Substitutions in a minibinder against Ephrin-B1

The target is Ephrin-B1, with this sequence: MAGSCSNWKYYLWFLTVLCRSLLPVAKTLESVVWNSQNPKFQYGKGLVMYPEIGDKLDIICPKADMGRPYEFYKLYLVKKEQADQCSTVMDPNVLVNCNKPEKDIKFTIKFQEFSPNYMGLEFKKNVNYYITSTSNGTLEGLENREGGVCNTLSMKIVMKVGQGK

The starting minibinder has this sequence: SKLLRRQLVAQLIISKLYYYFTKELGYKINKITAFIYDDGGISIEIFYIDKNGDDYVYAAEYYFDDDDDDDAKKVNELPRKRN

Modelled complex:
Amino acid sequence: MAGSCSNWKYYLWFLTVLCRSLLPVAKTLESVVWNSQNPKFQYGKGLVMYPEIGDKLDIICPKADMGRPYEFYKLYLVKKEQADQCSTVMDPNVLVNCNKPEKDIKFTIKFQEFSPNYMGLEFKKNVNYYITSTSNGTLEGLENREGGVCNTLSMKIVMKVGQGK
Amino acid sequence: SKLLRRQLVAQLIISKLYYYFTKELGYKINKITAFIYDDGGISIEIFYIDKNGDDYVYAAEYYFDDDDDDDAKKVNELPRKRN
Repeated sequence: MAGSCSNWKYYLWFLTVLCRSLLPVAKTLESVVWNSQNPKFQYGKGLVMYPEIGDKLDIICPKADMGRPYEFYKLYLVKKEQADQCSTVMDPNVLVNCNKPEKDIKFTIKFQEFSPNYMGLEFKKNVNYYITSTSNGTLEGLENREGGVCNTLSMKIVMKVGQGK
Repeated sequence: SKLLRRQLVAQLIISKLYYYFTKELGYKINKITAFIYDDGGISIEIFYIDKNGDDYVYAAEYYFDDDDDDDAKKVNELPRKRN
């Protein structure tokens, strides 16, 4: 090696190789507002989506609305069986607590295989993931672990990672 | 060519991080994953091994300013040990 001056040649070569390889473009998916009026939650089906690894999704708590009470929800990442039975009694992962009508609350999901955040979610291609709430929309029913809007309004998200075409 | 300019800026950022991790810190890089988002964000993850042999992930997010597509600002930086 000709010493530290040769590092410039190597560095320039490295940049040339990288410039020939375009980075993949990921999508910021359309946000999901978690309220009872959201027509994207289809009766009997919920909301089915096909995120790709790298994509981002915002789940937005309901806003206070004039003439309507605030809707209260706890959102959980659940297994298929829990989503089908609308039960969150087993150790589910709490994602976000929609319990403060005066605040803008959102939860951002990055569909990444490894999270640098210790508490962060990790997703695998060709695996399905489920989000639901067993809350009934009221403060009294916020902590419900069975039924709720999961059952009555099919308010569930089915994320089929890497399975779109 | 807004996308092309953003690609070049992202490549320069990755090259600077590669140099820093390998030359200045002396770490071994196992993998780099990066994405450019359609809203102007850049996500970079560097999987590396430190001098003790421990695995880590460094994550950085950048966002292009409204006025300057040639300059990305770092928004988030989270190195964390991986088991």

All structures and effects on binding described here come from computer prediction, not from experiment.

The first design is I36->L/F47->Y. In the binder's first strand, I36 rests against target L23 and forms backbone hydrogen bonds with target P24 and A26, while F47, in the second strand, lies against target F114. Predicted binding is stronger, and both substitutions are carried forward. L36 keeps the backbone bonds without the L23 contact, and Y47 keeps a ring against F114. Binder Y18 and Y19 also reach target W13, with Y19 touching Y10 as well. Either substitution could account for the gain.

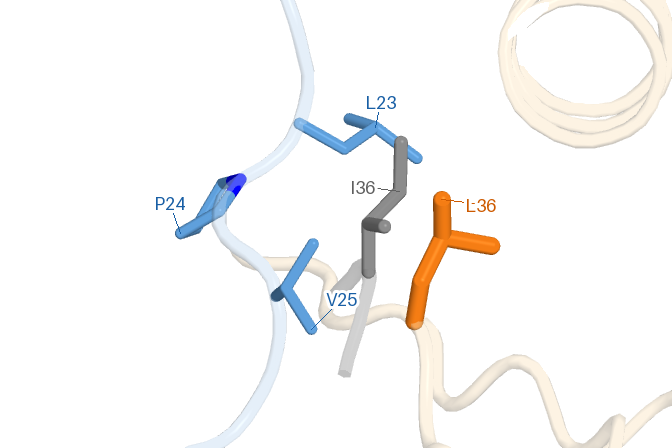
I36->L beside target L23, P24 and V25, with the old side chain in gray, the new one in orange and target residues in blue. The close-ups each come from a single predicted structure, whose polar contacts are dashed; the description keeps to bonds found in a majority of the models.

Next comes A10->G/E77->M. Helix residue A10 only grazes target L23, and E77, in the fourth strand, only grazes target P116. The design scores below the best design so far. M77 settles against P116, but the binder shifts and its Y18 and Y19 lose their target contacts. Glycine tends to destabilize helices, which may outweigh the added packing.

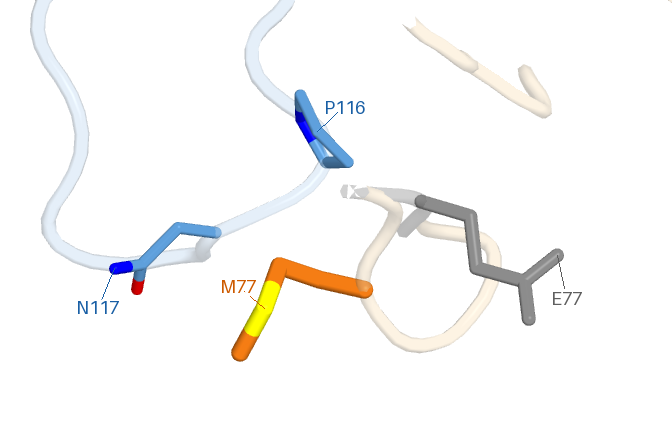
E77->M near target P116 and N117, with the old binder superimposed on the new pose.

Y47->M replaces the binder ring that lies against target F114. The substitution is computed to be unfavorable. Methionine still touches F114, but the binder moves and its Y18 and Y19 disengage. A flat aromatic side chain probably supports this contact better than a flexible one.

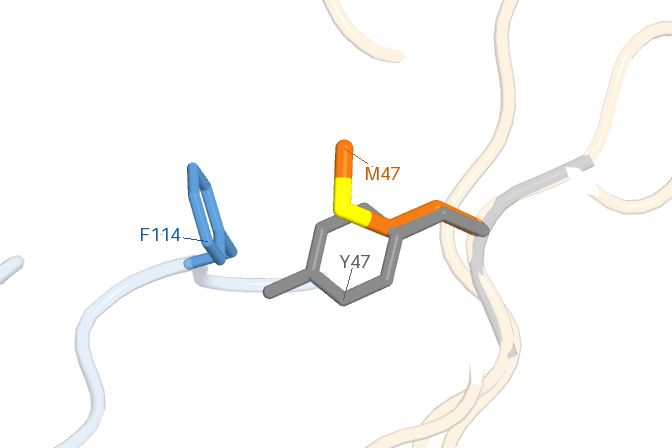
Y47->M beside target F114, with the old binder overlaid on the new pose.

In Q11->H/E45->R, the original helix glutamine touches target L18 and hydrogen-bonds to the backbone of target S21. E45, in the second strand, contacts both the side chain and backbone of target F114, near the negative charge of target E113. Predicted binding is weaker. H11 keeps the S21 bond but leaves L18, and R45 gains a hydrogen bond to target Q112 but no longer packs against F114. Removing the charge repulsion is apparently not enough in this combination.

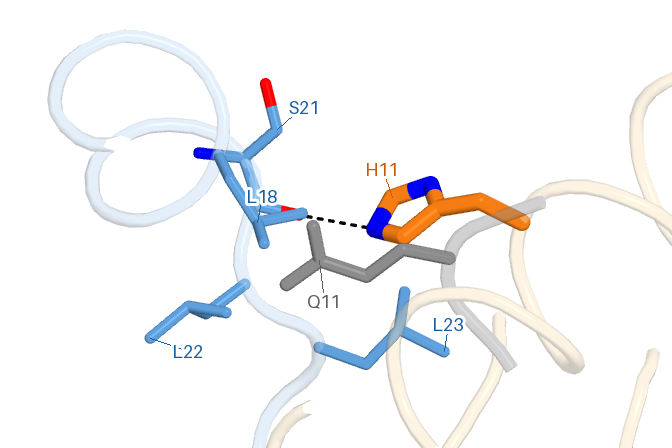
Q11->H with target L18, S21, L22 and L23.

R80->L alters a fourth-strand arginine that forms a salt bridge with target E122. This design scores below the best design so far. Leucine lies against target P116 and N117 in a shifted pose, and the new packing seems a poor exchange for the charge pair.

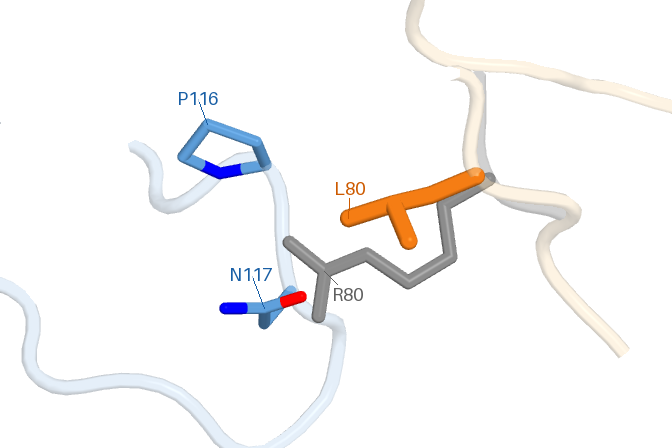
R80->L near target P116 and N117, with the old binder placed on the new pose.

L36->I/V57->A restores the starting residue at 36, where the backbone bonds to target P24 and A26, and shortens a third-strand valine that touches target F114. The pair is computed to be unfavorable. I36 regains target L23 and A57 still reaches F114, but binder D39 loses its salt bridge to target K110. Thinner coverage of F114 may contribute, as may the reversal at 36.

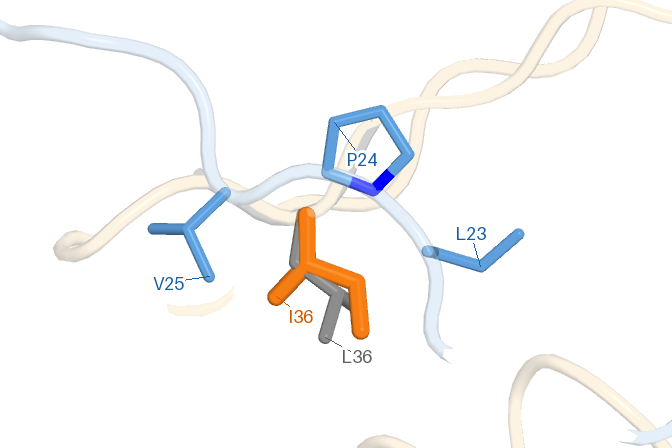
L36->I alongside target L23, P24 and V25.

Y19->F/N76->D changes a helix tyrosine resting on target Y10 and W13 and a fourth-strand asparagine resting on target P116. Predicted binding weakens. Neither new residue holds a consistent contact, and as the binder shifts, its D38 loses a salt bridge to target K56. The missing hydroxyl or the new charge beside a nonpolar proline could be responsible.

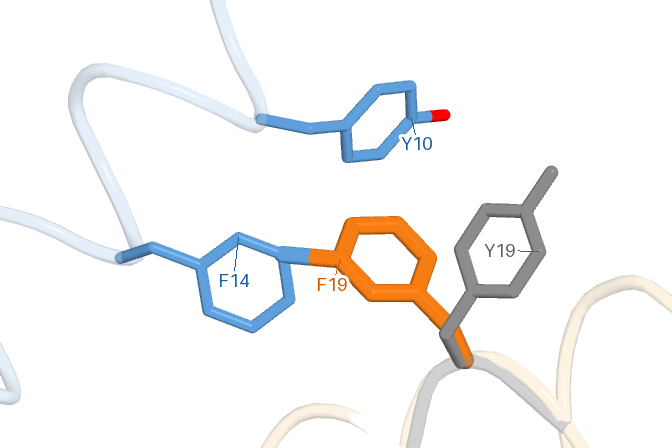
Y19->F with target Y10 and F14, the old binder superimposed on the new pose.

E45->D shortens the binder glutamate that contacts target F114 near E113. The result scores below the best design so far. D45 forms a salt bridge with target K110, but it gives up F114, the pose changes, and binder Y18 and Y19 come away from the target. The new charge pair may favor a position that suits the rest of the binder less well.

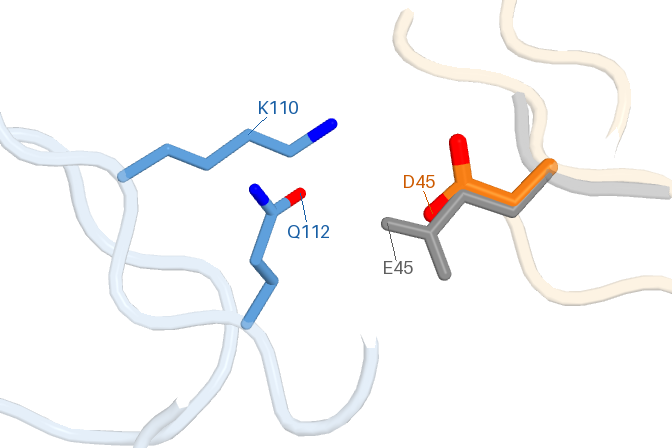
E45->D near target K110 and Q112, with the old binder overlaid on the new pose.

L36->K/A60->P involves the leucine whose backbone pairs with target P24 and A26, and a third-strand alanine that just brushes target P116. Predicted binding is far weaker, and the binder can no longer be placed reliably on the target. Proline lacks the backbone NH that strand pairing uses, and lysine brings a charge near the nonpolar target L23, so either could plausibly disrupt the complex.

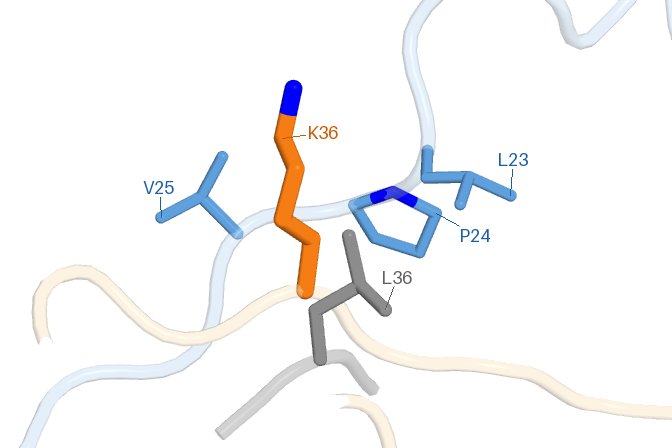
L36->K with target L23, P24 and V25.

In Q11->L/Y37->E, the glutamine being replaced touches target L18 and bonds to the S21 backbone, while the first-strand tyrosine lies across target A26, K56 and K110. The combination is computed to be unfavorable. E37 forms salt bridges with both lysines, but the ring's packing is gone, and the side chain of L11 cannot hydrogen-bond. Exposed salt bridges compete with water and may not repay these losses.

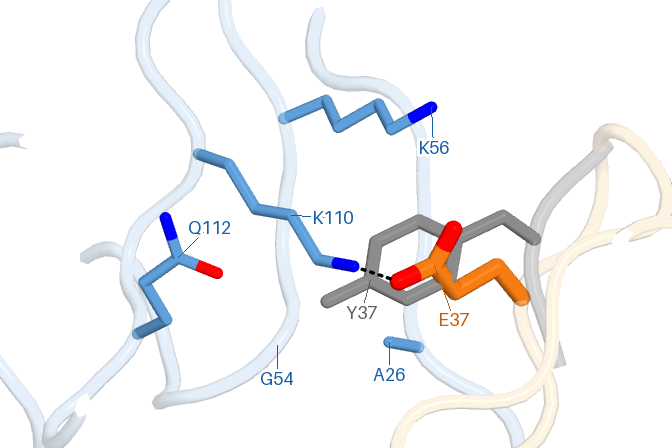
Y37->E among target A26, G54, K56, K110 and Q112.

Y47->K/N76->L replaces the binder residues lying against target F114 and P116, respectively. Predicted binding is weaker. The binder shifts, and neither replacement maintains contact with the target. This fits the apparent preference for a ring at 47, though the substitution at 76 may share the cost.

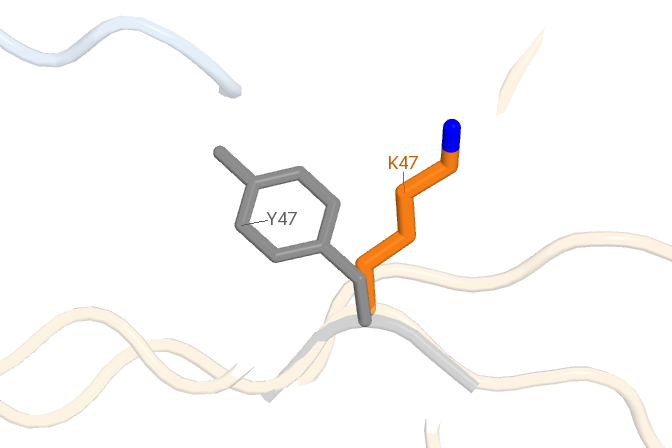
Y47->K with the old binder placed on the new pose and no target residue near enough to show.

L78->Y enlarges a fourth-strand side chain that rests on target P116. The design scores below the best design so far. Tyrosine still touches P116, but the pose changes and helix contacts with target Y10, W13 and F14 are lost. The rigid ring may be hard to accommodate here.

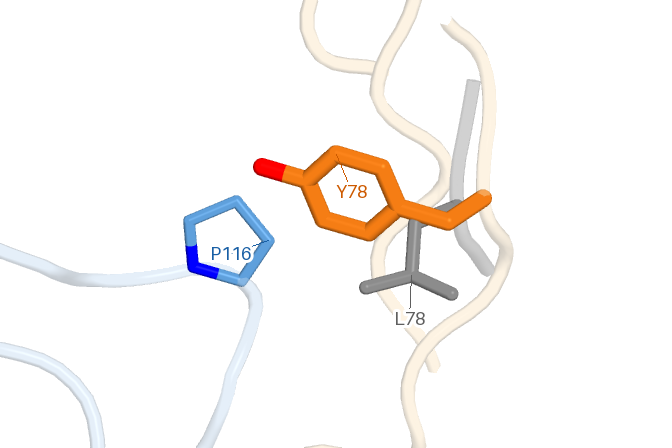
L78->Y beside target P116, with the old binder superimposed on the new pose.

L8->F/D39->W puts aromatic rings at a helix position that skims target L18 and a loop position that forms a salt bridge with target K110. These substitutions are computed to be unfavorable. F8 merely brushes target C19, while W39 lies against target K56 and K110, and binder Y18 and Y19 lose their contacts. The lysines may be better served by a negative charge at 39.

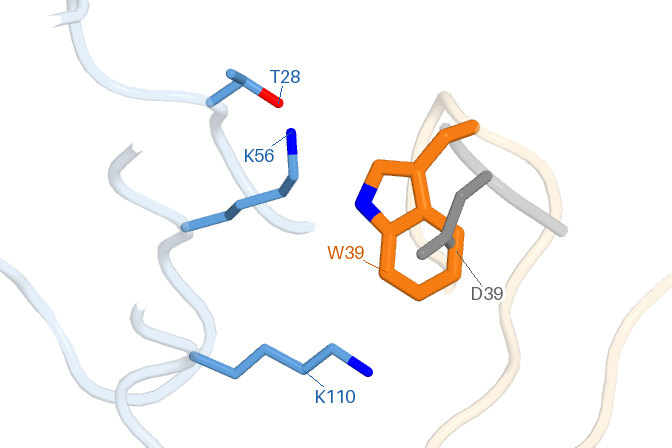
D39->W near target T28, K56 and K110.

E45->T puts a small, neutral residue in place of the glutamate that contacts target F114 close to E113. Predicted binding is stronger, and this becomes the best design so far. T45 has only marginal contact with F114, and the helix loses contacts with target W13 and F14, so added packing does not explain the gain. Threonine suits strands and removes the repulsion from E113 without introducing another charge, a combination that neither aspartate nor arginine offers.

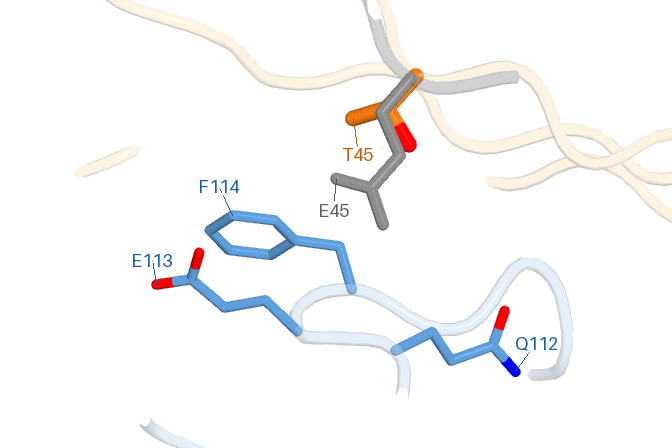
E45->T with target Q112, E113 and F114.

A59->H/E61->K changes the third strand, where A59 fits against target F114 and P116, and E61 touches P116 and forms a salt bridge with target K110. The design scores far below the best design so far, and the prediction settles on no dependable binding position. Histidine may crowd a space suited to alanine, and lysine would be expected to repel K110, but their effects cannot be separated.

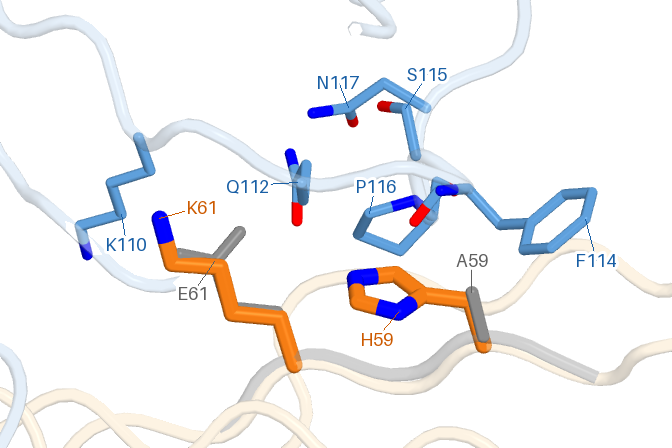
A59->H/E61->K overlaid on the earlier design's pose, with target K110, Q112, F114, S115, P116 and N117.

F35->L/L78->R replaces a first-strand ring covering target P24, A26 and G54, along with the leucine on target P116. The pair is computed to be favorable and is kept. L35 preserves the same contacts with a smaller side chain. R78 stays on P116, extends to target Y118 and forms a salt bridge with target E122, while binder D39 gains contact with target K56. Arginine's reach and charge, which tyrosine lacks, offer a likely explanation, although L35 may also help.

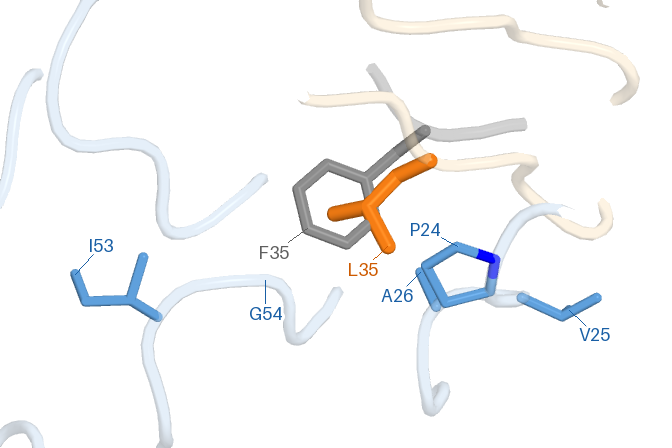
F35->L with target P24, V25, A26, I53 and G54.

The best design overall carries F35->L/I36->L/E45->T/F47->Y/L78->R. It scores far above the starting design, and its interface is predicted with confidence. Its sequence is: SKLLRRQLVAQLIISKLYYYFTKELGYKINKITALLYDDGGISITIYYIDKNGDDYVYAAEYYFDDDDDDDAKKVNERPRKRN

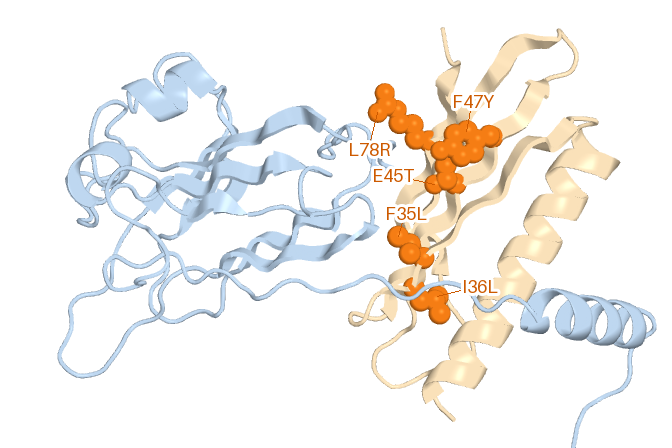
The final complex, with the target in pale blue, the binder in pale orange and side chains that differ from the start as orange spheres.

Against Ephrin-B1, the predictions favor a binder that pairs the backbone at position 36 with target P24 and A26 and surrounds target L23 with Q7, Q11, I14, A34 and L36. Leucine suffices at binder position 35. Around target K56 and K110, they favor an aromatic residue at 37 and acidic residues at 38, 39 and 61.

At target F114 and P116, the favored binder has a ring at 47, valine at 57, a small residue at 59 and asparagine at 76. It also has neutral threonine at 45, near target E113, and arginines at 78 and 80 to meet target E122. Some of these preferences rest on paired substitutions or unchanged contacts and are less certain.

The predictions argue against methionine at 47, aspartate at 45, tyrosine at 78 and leucine at 80. The most damaging designs combine a strand proline with lysine at 36, or bulk at 59 with a positive charge facing target K110. A new contact is best judged by what the binder gives up to make it.